Researcher: The target is a bacterial cupin type-2 domain-containing protein, with this sequence: MLKIIANGSVPSNKGPEQYFTGTVRIDAPFSGTESSRVGGATVTFEPGARTAWHTHPLGQTLIITHGQGWIQCEGEDTVVMNQGDIIFIPEGIKHWHGATRDNSMTHIAIAESLNGSPVEWLEKVTDEQYKVNLTK

The starting design is an 89-residue minibinder: SAELAREFARIFEGLAREIVGGSDDVTPEQAEELFSAFLGEMPAAKLSRAEQQALFREVKRRIRGYPRAIQRGFDDFVYFMNNVVPYAQ

The two are predicted to dock like this:
């Protein structure tokens, strides 16, 4: 039998400051059936908002649905994510992502859990780290 | 630490008094306001996962006499933090 999560059936929630800088909204969380390890949500970042550094044991897929974002893997330059883009982050890659300074960004995030967790959260992205990428 | 968990549990109790008062008739809107306010206080502290779970246990213990809407709202909040947030990124 199909599993259907009706649009609007789950209240919107603010992303915890532990794991996010700036204002972040989490909407439409979902998970698969008992045999599936898949889960995700729709996440909206206000300008300047972003995740902490983190990794995913089985990787992550982002589908950009609105606006413009940034993603950065540790040791690499920041890459722009545009509406309609699909981003595959490989397993174990330390990265962060969020909105650009001037534009909000919304994406669907999809990840698989391994041993009960889809993520390892690391340190927050400082304003210095965020702003340096703008000027290079 | 257990001390940090107790401090934040006291913060929750203070917010509950401010937003809900002594009323047994708690609206869903009041419960949502309480947990939104509490979430705002939590991000100001850098809690380890173990500290966060200790905080959740301490709050759960302290609210056993609170209206059902608050108790159910807290269970929903714990579910959100443990099962939604990890996938929301």
């Amino acid at each position: 039998m199909l599993k259907i999560i009706a649009n609007g059936s789950v209240p919107s929630n603010k992303g915890p400051e532990q794991y996010f800088t700036g204002t972040v909204r989490i909407d439409a969380p979902f998970s698969g059936t008992e045999s599936s390890r898949v889960g995700g949500a729709t996440v909206t970042f206000e300008p300047g908002a972003r995740t902490a550094w983190h990794t995913h044991p089985l990787g992550q897929t982002l589908i950009i649905t609105h606006g413009q974002g940034w993603i950065q893997c540790e040791g690499e330059d920041t890459v722009v994510m545009n509406q309609g883009d699909i981003i595959f982050i490989p397993e174990g890659i330390k990265h962060w992502h969020g909105a650009t300074r001037d534009n909000s960004m919304t994406h669907i995030a999809i990840a698989e859990s391994l041993n009960g967790s889809p993520v390892e959260w690391l340190e927050k992205v400082t304003d210095e780290q965020y702003k340096v990428n703008l000027t290079k | 630490s257990a001390e940090l968990a107790r401090e934040f549990a006291r913060i929750f109790e203070g917010l509950a008094r401010e937003i809900v008062g002594g009323s047994d008739d708690v609206t869903p809107e009041q419960a949502e306001e309480l947990f939104s306010a509490f979430l705002g206080e939590m991000p100001a502290a850098k809690l380890s996962r173990a500290e966060q779970q200790a905080l959740f246990r301490e709050v759960k213990r302290r609210i056993r006499g609170y209206p059902r809407a608050i108790q159910r709202g807290f269970d929903d909040f714990v579910y959100f933090m443990n099962n939604v947030v990890p996938y929301a990124q």

Modeller: Every structure here, like every gain, loss or unchanged result, is computed rather than measured.

Researcher: Is the Y87N variant a gain, a loss or neutral for binding?

Modeller: A predicted loss. Tyr87, in the binder's fourth helix, lies against the target's Gly39, Gly40 and Pro118. With asparagine, no reliable bound arrangement emerges. Glycines leave backbone exposed for a flat ring to rest on, and a short polar amide probably cannot cover that surface.

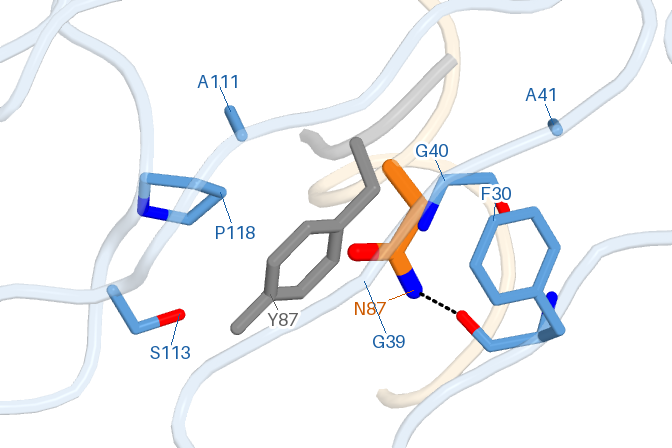
Y87N, with the old side chain in gray, the new one in orange and target residues, including Gly39, Gly40 and Pro118, in blue. The close-ups each come from a single predicted structure, whose polar contacts are dashed; a bond that most other predictions lack is treated as absent in the text.

Researcher: What does V84W do to binding?

Modeller: It weakens predicted binding. The binder's Val84, also in helix 4, sits against target Pro29, whereas the tryptophan variant cannot be placed on the target with confidence. The indole may be too bulky for that spot.

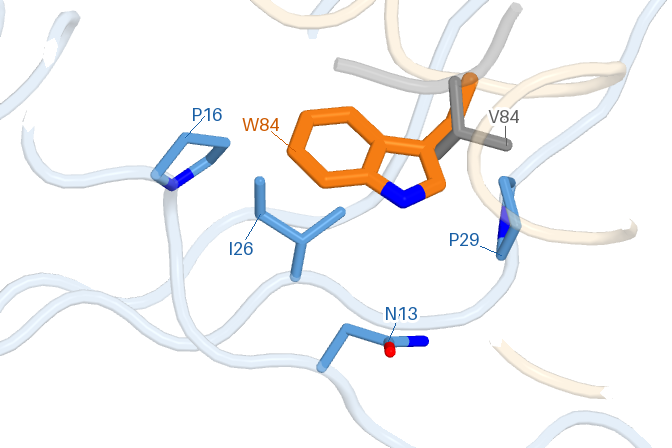
V84W with target Asn13, Pro16, Ile26 and Pro29.

Researcher: Is Q89W a good idea or a bad one for binding?

Modeller: A bad one; modelled binding drops. Gln89, the binder's last residue, nestles among target Phe20, Thr51, His54, His97 and Trp121, and hydrogen bonds to target Gln60 through both side chain and backbone. Tryptophan leaves the complex uncertain, plausibly because a large, rigid ring does not fit such enclosed surroundings.

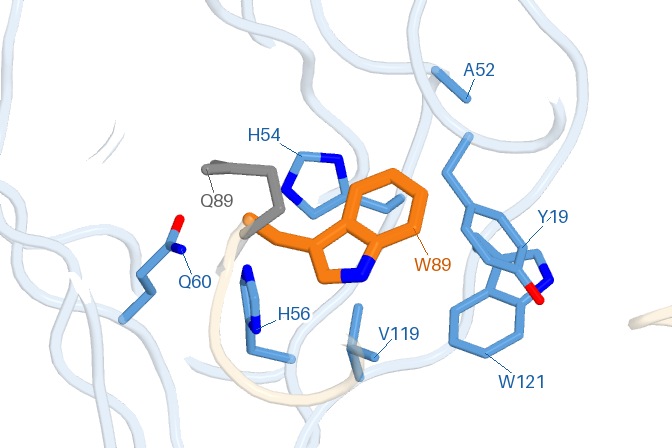
Q89W with target His54, His56, Gln60 and Trp121.

Researcher: Does F80I make the binder hold the target better?

Modeller: No, predicted binding stays about the same. Phe80 in binder helix 4 touches target Asn13 and Ile26. Isoleucine keeps only Asn13, but binder Val84 picks up Ile26 and binder Arg49 settles against target Gly116, which may compensate. Phenylalanine stays.

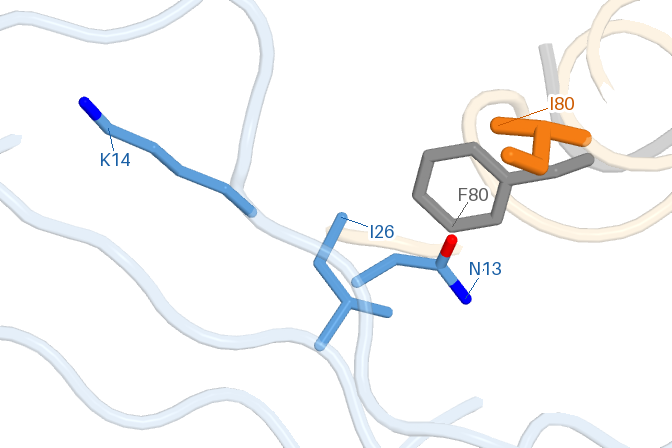
F80I with target Asn13, Lys14 and Ile26.

Researcher: Does Y87M render the binder less effective?

Modeller: Yes, it is predicted to be less effective. Methionine yields no dependable model of the complex. Since it is hydrophobic, the result suggests that target Gly39, Gly40 and Pro118 call for more than greasiness, perhaps the broad, rigid face of tyrosine.

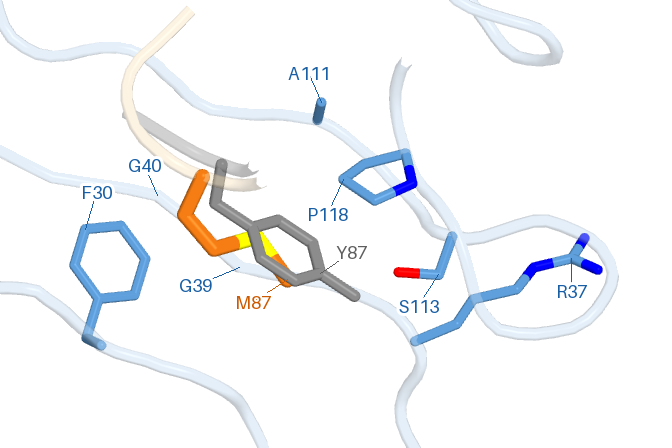
Y87M with target Arg37, Gly39, Gly40 and Pro118.

Researcher: If we make Q52R, do we lose affinity?

Modeller: No, computed affinity is roughly kept. Gln52 in binder helix 3 only grazes target Gln18 and Tyr19, and arginine finds no lasting partner. A backbone hydrogen bond appears between binder Pro43 and target Gln18, without evident benefit. The starting sequence remains the best design so far.

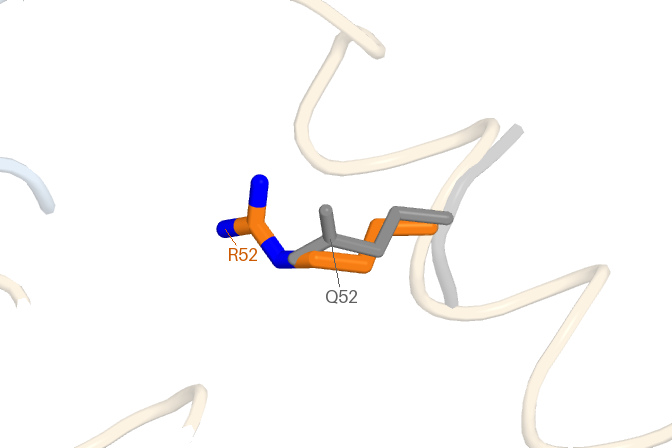
Q52R, with the old binder laid onto the new pose and no target residue near enough to draw.

Researcher: How would you label V85L: gain, loss or neutral?

Modeller: A large predicted gain. Val85 in binder helix 4 rests on target Pro16 and Tyr19. Leucine keeps both and also reaches target Trp121, so its extra carbon probably fills this hydrophobic patch more completely. Binder Leu39 also gains contact with target Tyr19, and binder Arg49 with target Gly116. V85L is carried forward.

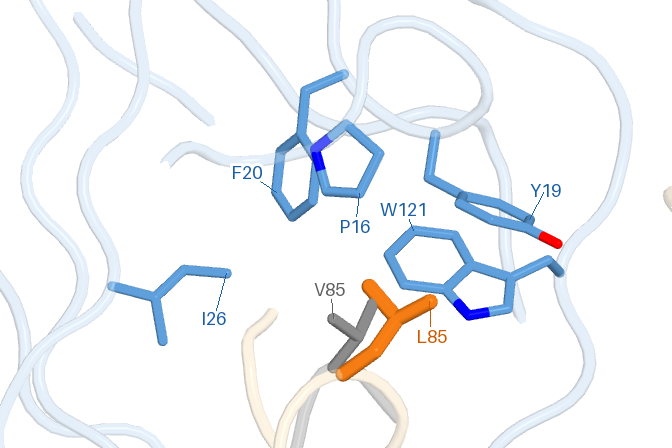
V85L with target Pro16, Tyr19 and Trp121.

Researcher: What does R49S do on that background?

Modeller: Nothing notable; predicted binding holds steady. Arg49 in binder helix 3 leans on target Gly116 and hydrogen bonds to its backbone, while serine makes no persistent contact. That interaction seems to be worth little, perhaps because water can serve the backbone equally well. The substitution is not kept.

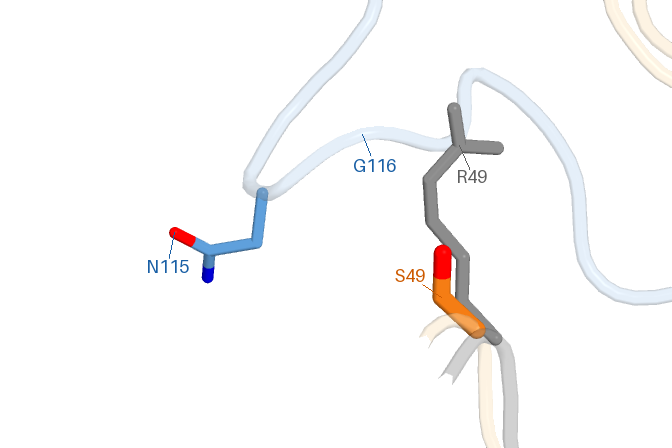
R49S with target Asn115 and Gly116.

Researcher: And L85M, good idea or bad?

Modeller: Bad; expected binding drops. Methionine retains leucine's contacts with target Pro16, Tyr19 and Trp121 and adds Phe20. Meanwhile, target Tyr19 loses binder Leu39 and gains binder Ala44. Touching more residues need not mean fitting better: branched leucine may match the patch more closely, and has less flexibility to give up on binding. Leu85 stays.

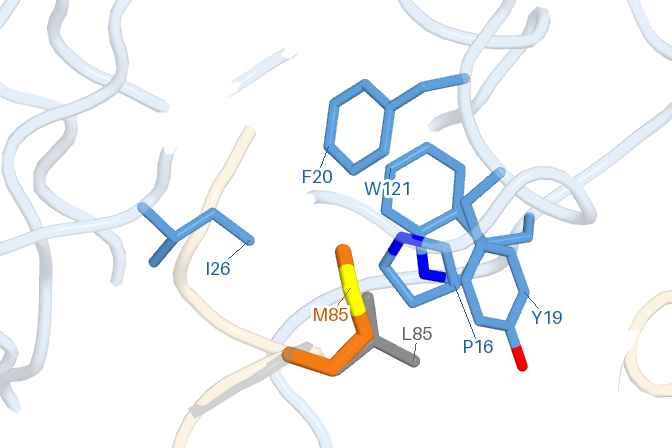
L85M with target Pro16, Tyr19, Phe20 and Trp121.

Researcher: Does A88L improve binding?

Modeller: No, it is predicted to bind far worse. Ala88, in the binder's terminal loop, sets its methyl group against target Ile26. With leucine there is no convincing placement of the binder, which suggests that this space takes only a small side chain.

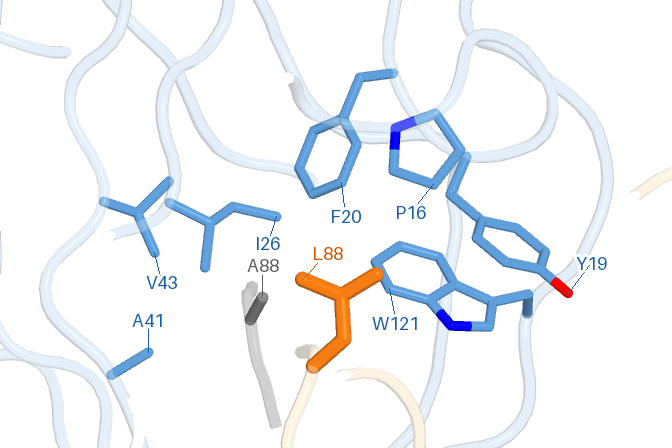
A88L with target Phe20, Ile26, Ala41 and Val43.

Researcher: Does Q89R make the binder less effective?

Modeller: Yes, less effective in the predictions. In the best design so far, Gln89 contacts target His54, His56, Val119 and Trp121, with backbone hydrogen bonds to target His97 and His107. Arginine loses His56 and Val119, and its backbone bonds go to target Gln60 and His97. Its length, its positive charge or both may suit this histidine-lined pocket poorly.

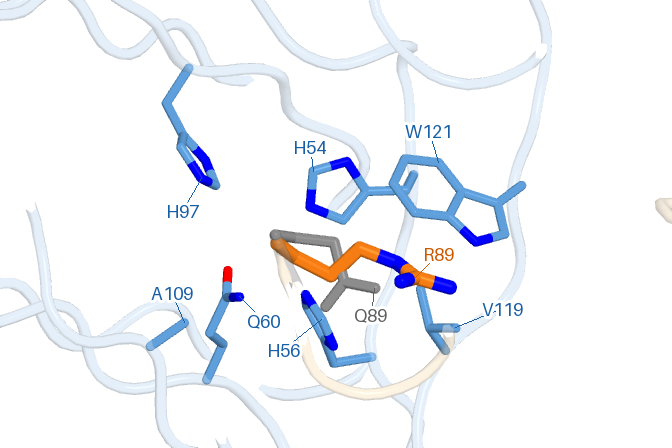
Q89R with target His54, His56, Gln60, His97 and Trp121.

Researcher: If we make Q89L instead, do we lose affinity?

Modeller: No, modelled affinity is about the same. Leucine keeps target His54, Val119 and Trp121, trades His56 for Tyr19, Phe20 and Thr51, and makes backbone hydrogen bonds to Gln60 and His97. Binder Leu85 loses touch with target Trp121, possibly offsetting the new packing. The pocket appears to accept an uncharged side chain of moderate size, polar or not. Gln89 is retained.

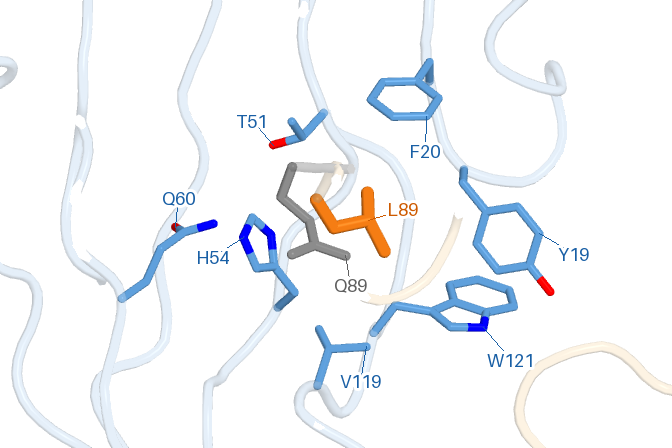
Q89L with target Tyr19, Phe20, His54 and Trp121.

Researcher: Is P43R a gain, a loss or neutral?

Modeller: A predicted gain. Pro43 in binder helix 2 only brushes target Tyr19. Arginine lies along target Gln18 and Tyr19 and hydrogen bonds to the backbones of target Gln18 and Leu122, while binder Ser36 gains a hydrogen bond to Gln18. A long side chain tipped with hydrogen-bond donors likely helps by reaching carbonyls that proline cannot engage. P43R joins V85L in the best design so far.

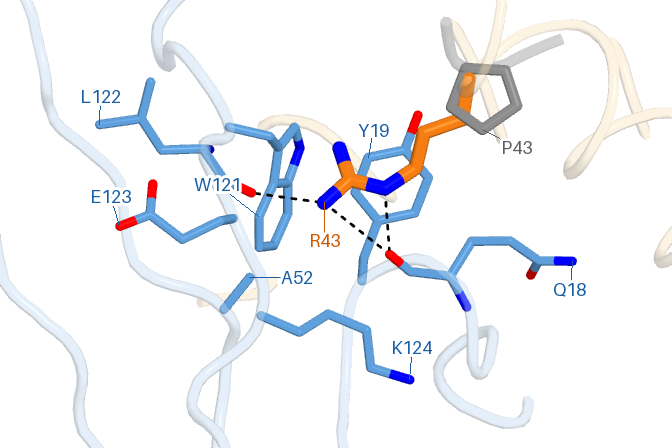
P43R with target Gln18, Tyr19 and Leu122.

Researcher: What happens to binding with V84L?

Modeller: Very little; computed binding holds steady. Leucine preserves valine's contact with target Pro29 and adds target Asn13. Taken with the tryptophan variant, this suggests that the position tolerates modest growth without rewarding it. Val84 stays.

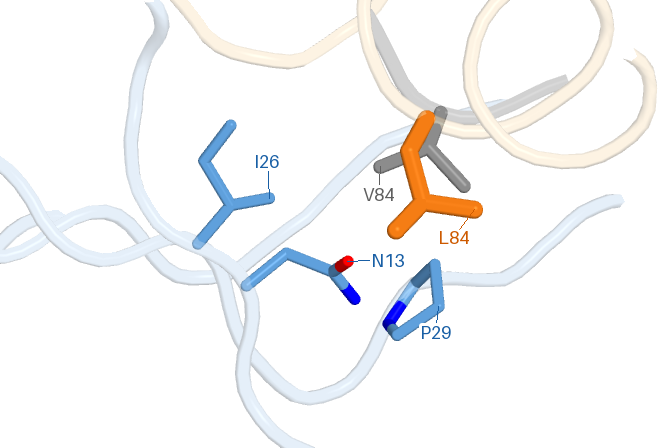
V84L with target Asn13, Ile26 and Pro29.

Researcher: Is L39P a good or a bad idea?

Modeller: A bad one; predicted binding falls sharply. Leu39 in binder helix 2 covers target Pro16, Gln18 and Tyr19. Proline reaches only Pro16, and binder Ser36 loses its hydrogen bonds to target Gln18. Besides being shorter, proline lacks the amide hydrogen that a helix uses, so it may also distort this stretch of the binder.

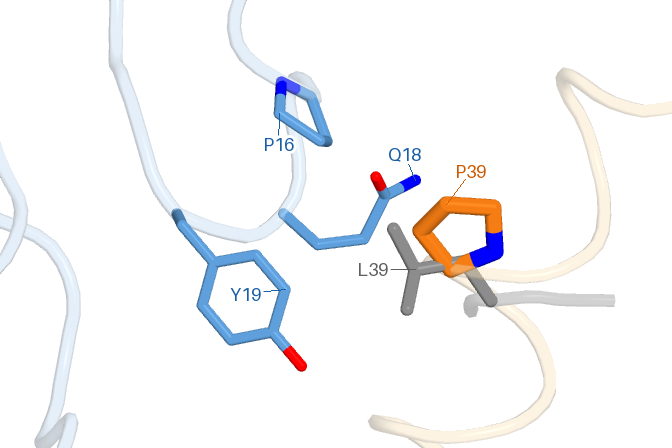
L39P with target Pro16, Gln18 and Tyr19.

Researcher: With Arg43 now in the binder, does A88L make it bind better?

Modeller: No, modelled binding is again far worse. Alanine still sits against target Ile26, and leucine again leaves the binder without a trustworthy position. The added bonds from helix 2 apparently cannot make up for the presumed crowding at the tail.

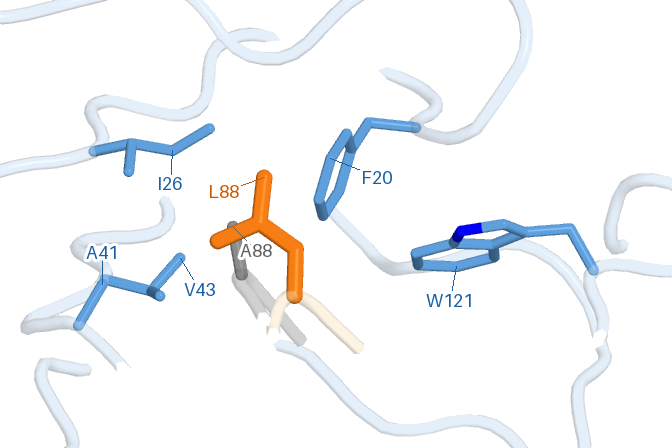
A88L with target Ile26, Ala41, Val43 and Trp121.

Researcher: Does L55A render the binder less effective?

Modeller: No, it is predicted to be more effective. Neither leucine nor alanine at this position in binder helix 3 has a stable contact with the target, so the contacts do not explain the gain. An effect on how the binder's own helices pack is possible, but is only a guess. L55A is carried forward with V85L and P43R.

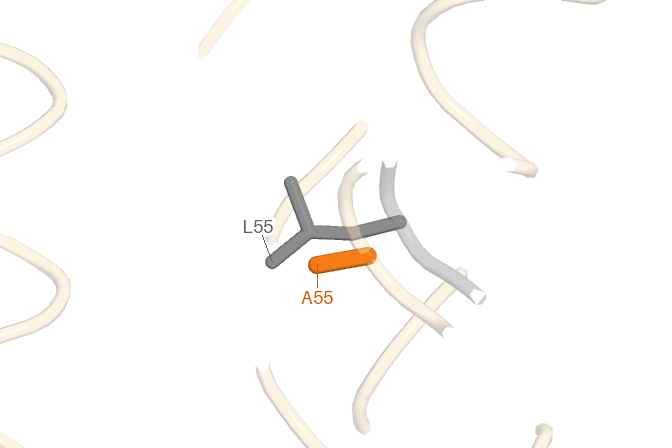
L55A, with no target residue near enough to draw.

Researcher: Would Y87V cost us affinity?

Modeller: Yes, predicted affinity falls steeply. Valine still meets target Gly39 and Gly40 but misses Pro118. Although binder Val84 gains target Ile26, binder Leu85 parts from target Trp121 and binder Gln89 loses its side-chain hydrogen bond to target Gln60. As with asparagine and methionine, the missing ring is the likely cause, and it may also help seat its neighbours.

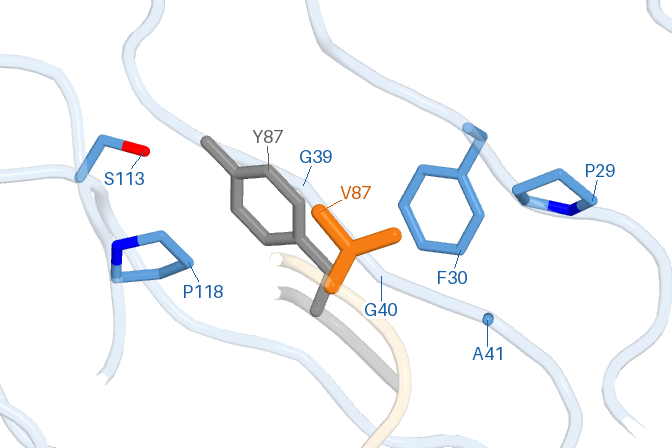
Y87V with target Gly39, Gly40 and Pro118.

Researcher: Does Q89K count as a gain, a loss or neutral?

Modeller: A large predicted loss. Like glutamine, lysine contacts target His54, His56, Val119 and Trp121 and makes backbone hydrogen bonds to His97 and His107, but the side-chain bond to target Gln60 gives way to a backbone one. Leucine is tolerated without that side-chain bond, so the likelier problem is an enclosed positive charge, consistent with the arginine result.

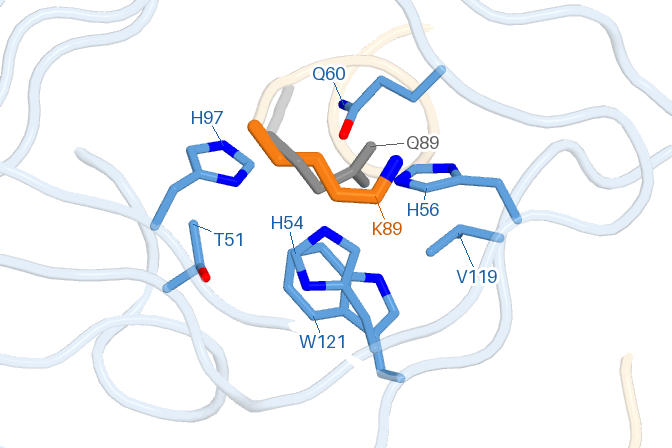
Q89K with target His54, His56, Gln60 and His97.

Researcher: Which design is best overall?

Modeller: The one combining V85L, P43R and L55A. It has a confidently modelled interface and is predicted to bind far better than the start: SAELAREFARIFEGLAREIVGGSDDVTPEQAEELFSAFLGEMRAAKLSRAEQQAAFREVKRRIRGYPRAIQRGFDDFVYFMNNVLPYAQ

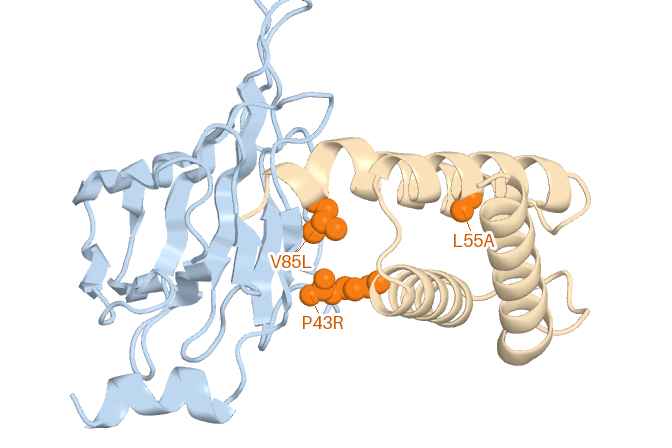
The whole final complex, with the target in pale blue, the binder in pale orange and the side chains that differ from the start as orange spheres.

Researcher: So what does this target want from a binder?

Modeller: The predictions favor a close fit from binder helix 4 and the tail after it. That means leucine at 85 against target Pro16, Tyr19 and Trp121, a tyrosine ring at 87 over target Gly39, Gly40 and Pro118, and a small alanine at 88 beside target Ile26. Position 89 does best with a medium-sized, uncharged residue, glutamine or leucine, in the histidine-lined pocket.

In binder helix 2, they favor Leu39 and Arg43 along the target loop bearing Gln18 and Tyr19. Binder Ser36 adds hydrogen bonds to target Gln18, and binder Glu32 forms a salt bridge with target Lys14, though no variant tests either directly. Alanine is preferred to leucine at binder position 55 for unclear reasons, while 49, 52 and 80 tolerate the substitutions tried.

The changes to avoid in the binder are removing the ring at 87, enlarging 88, valine or methionine at 85, tryptophan at 84 or 89, a positive charge at 89 and proline at 39.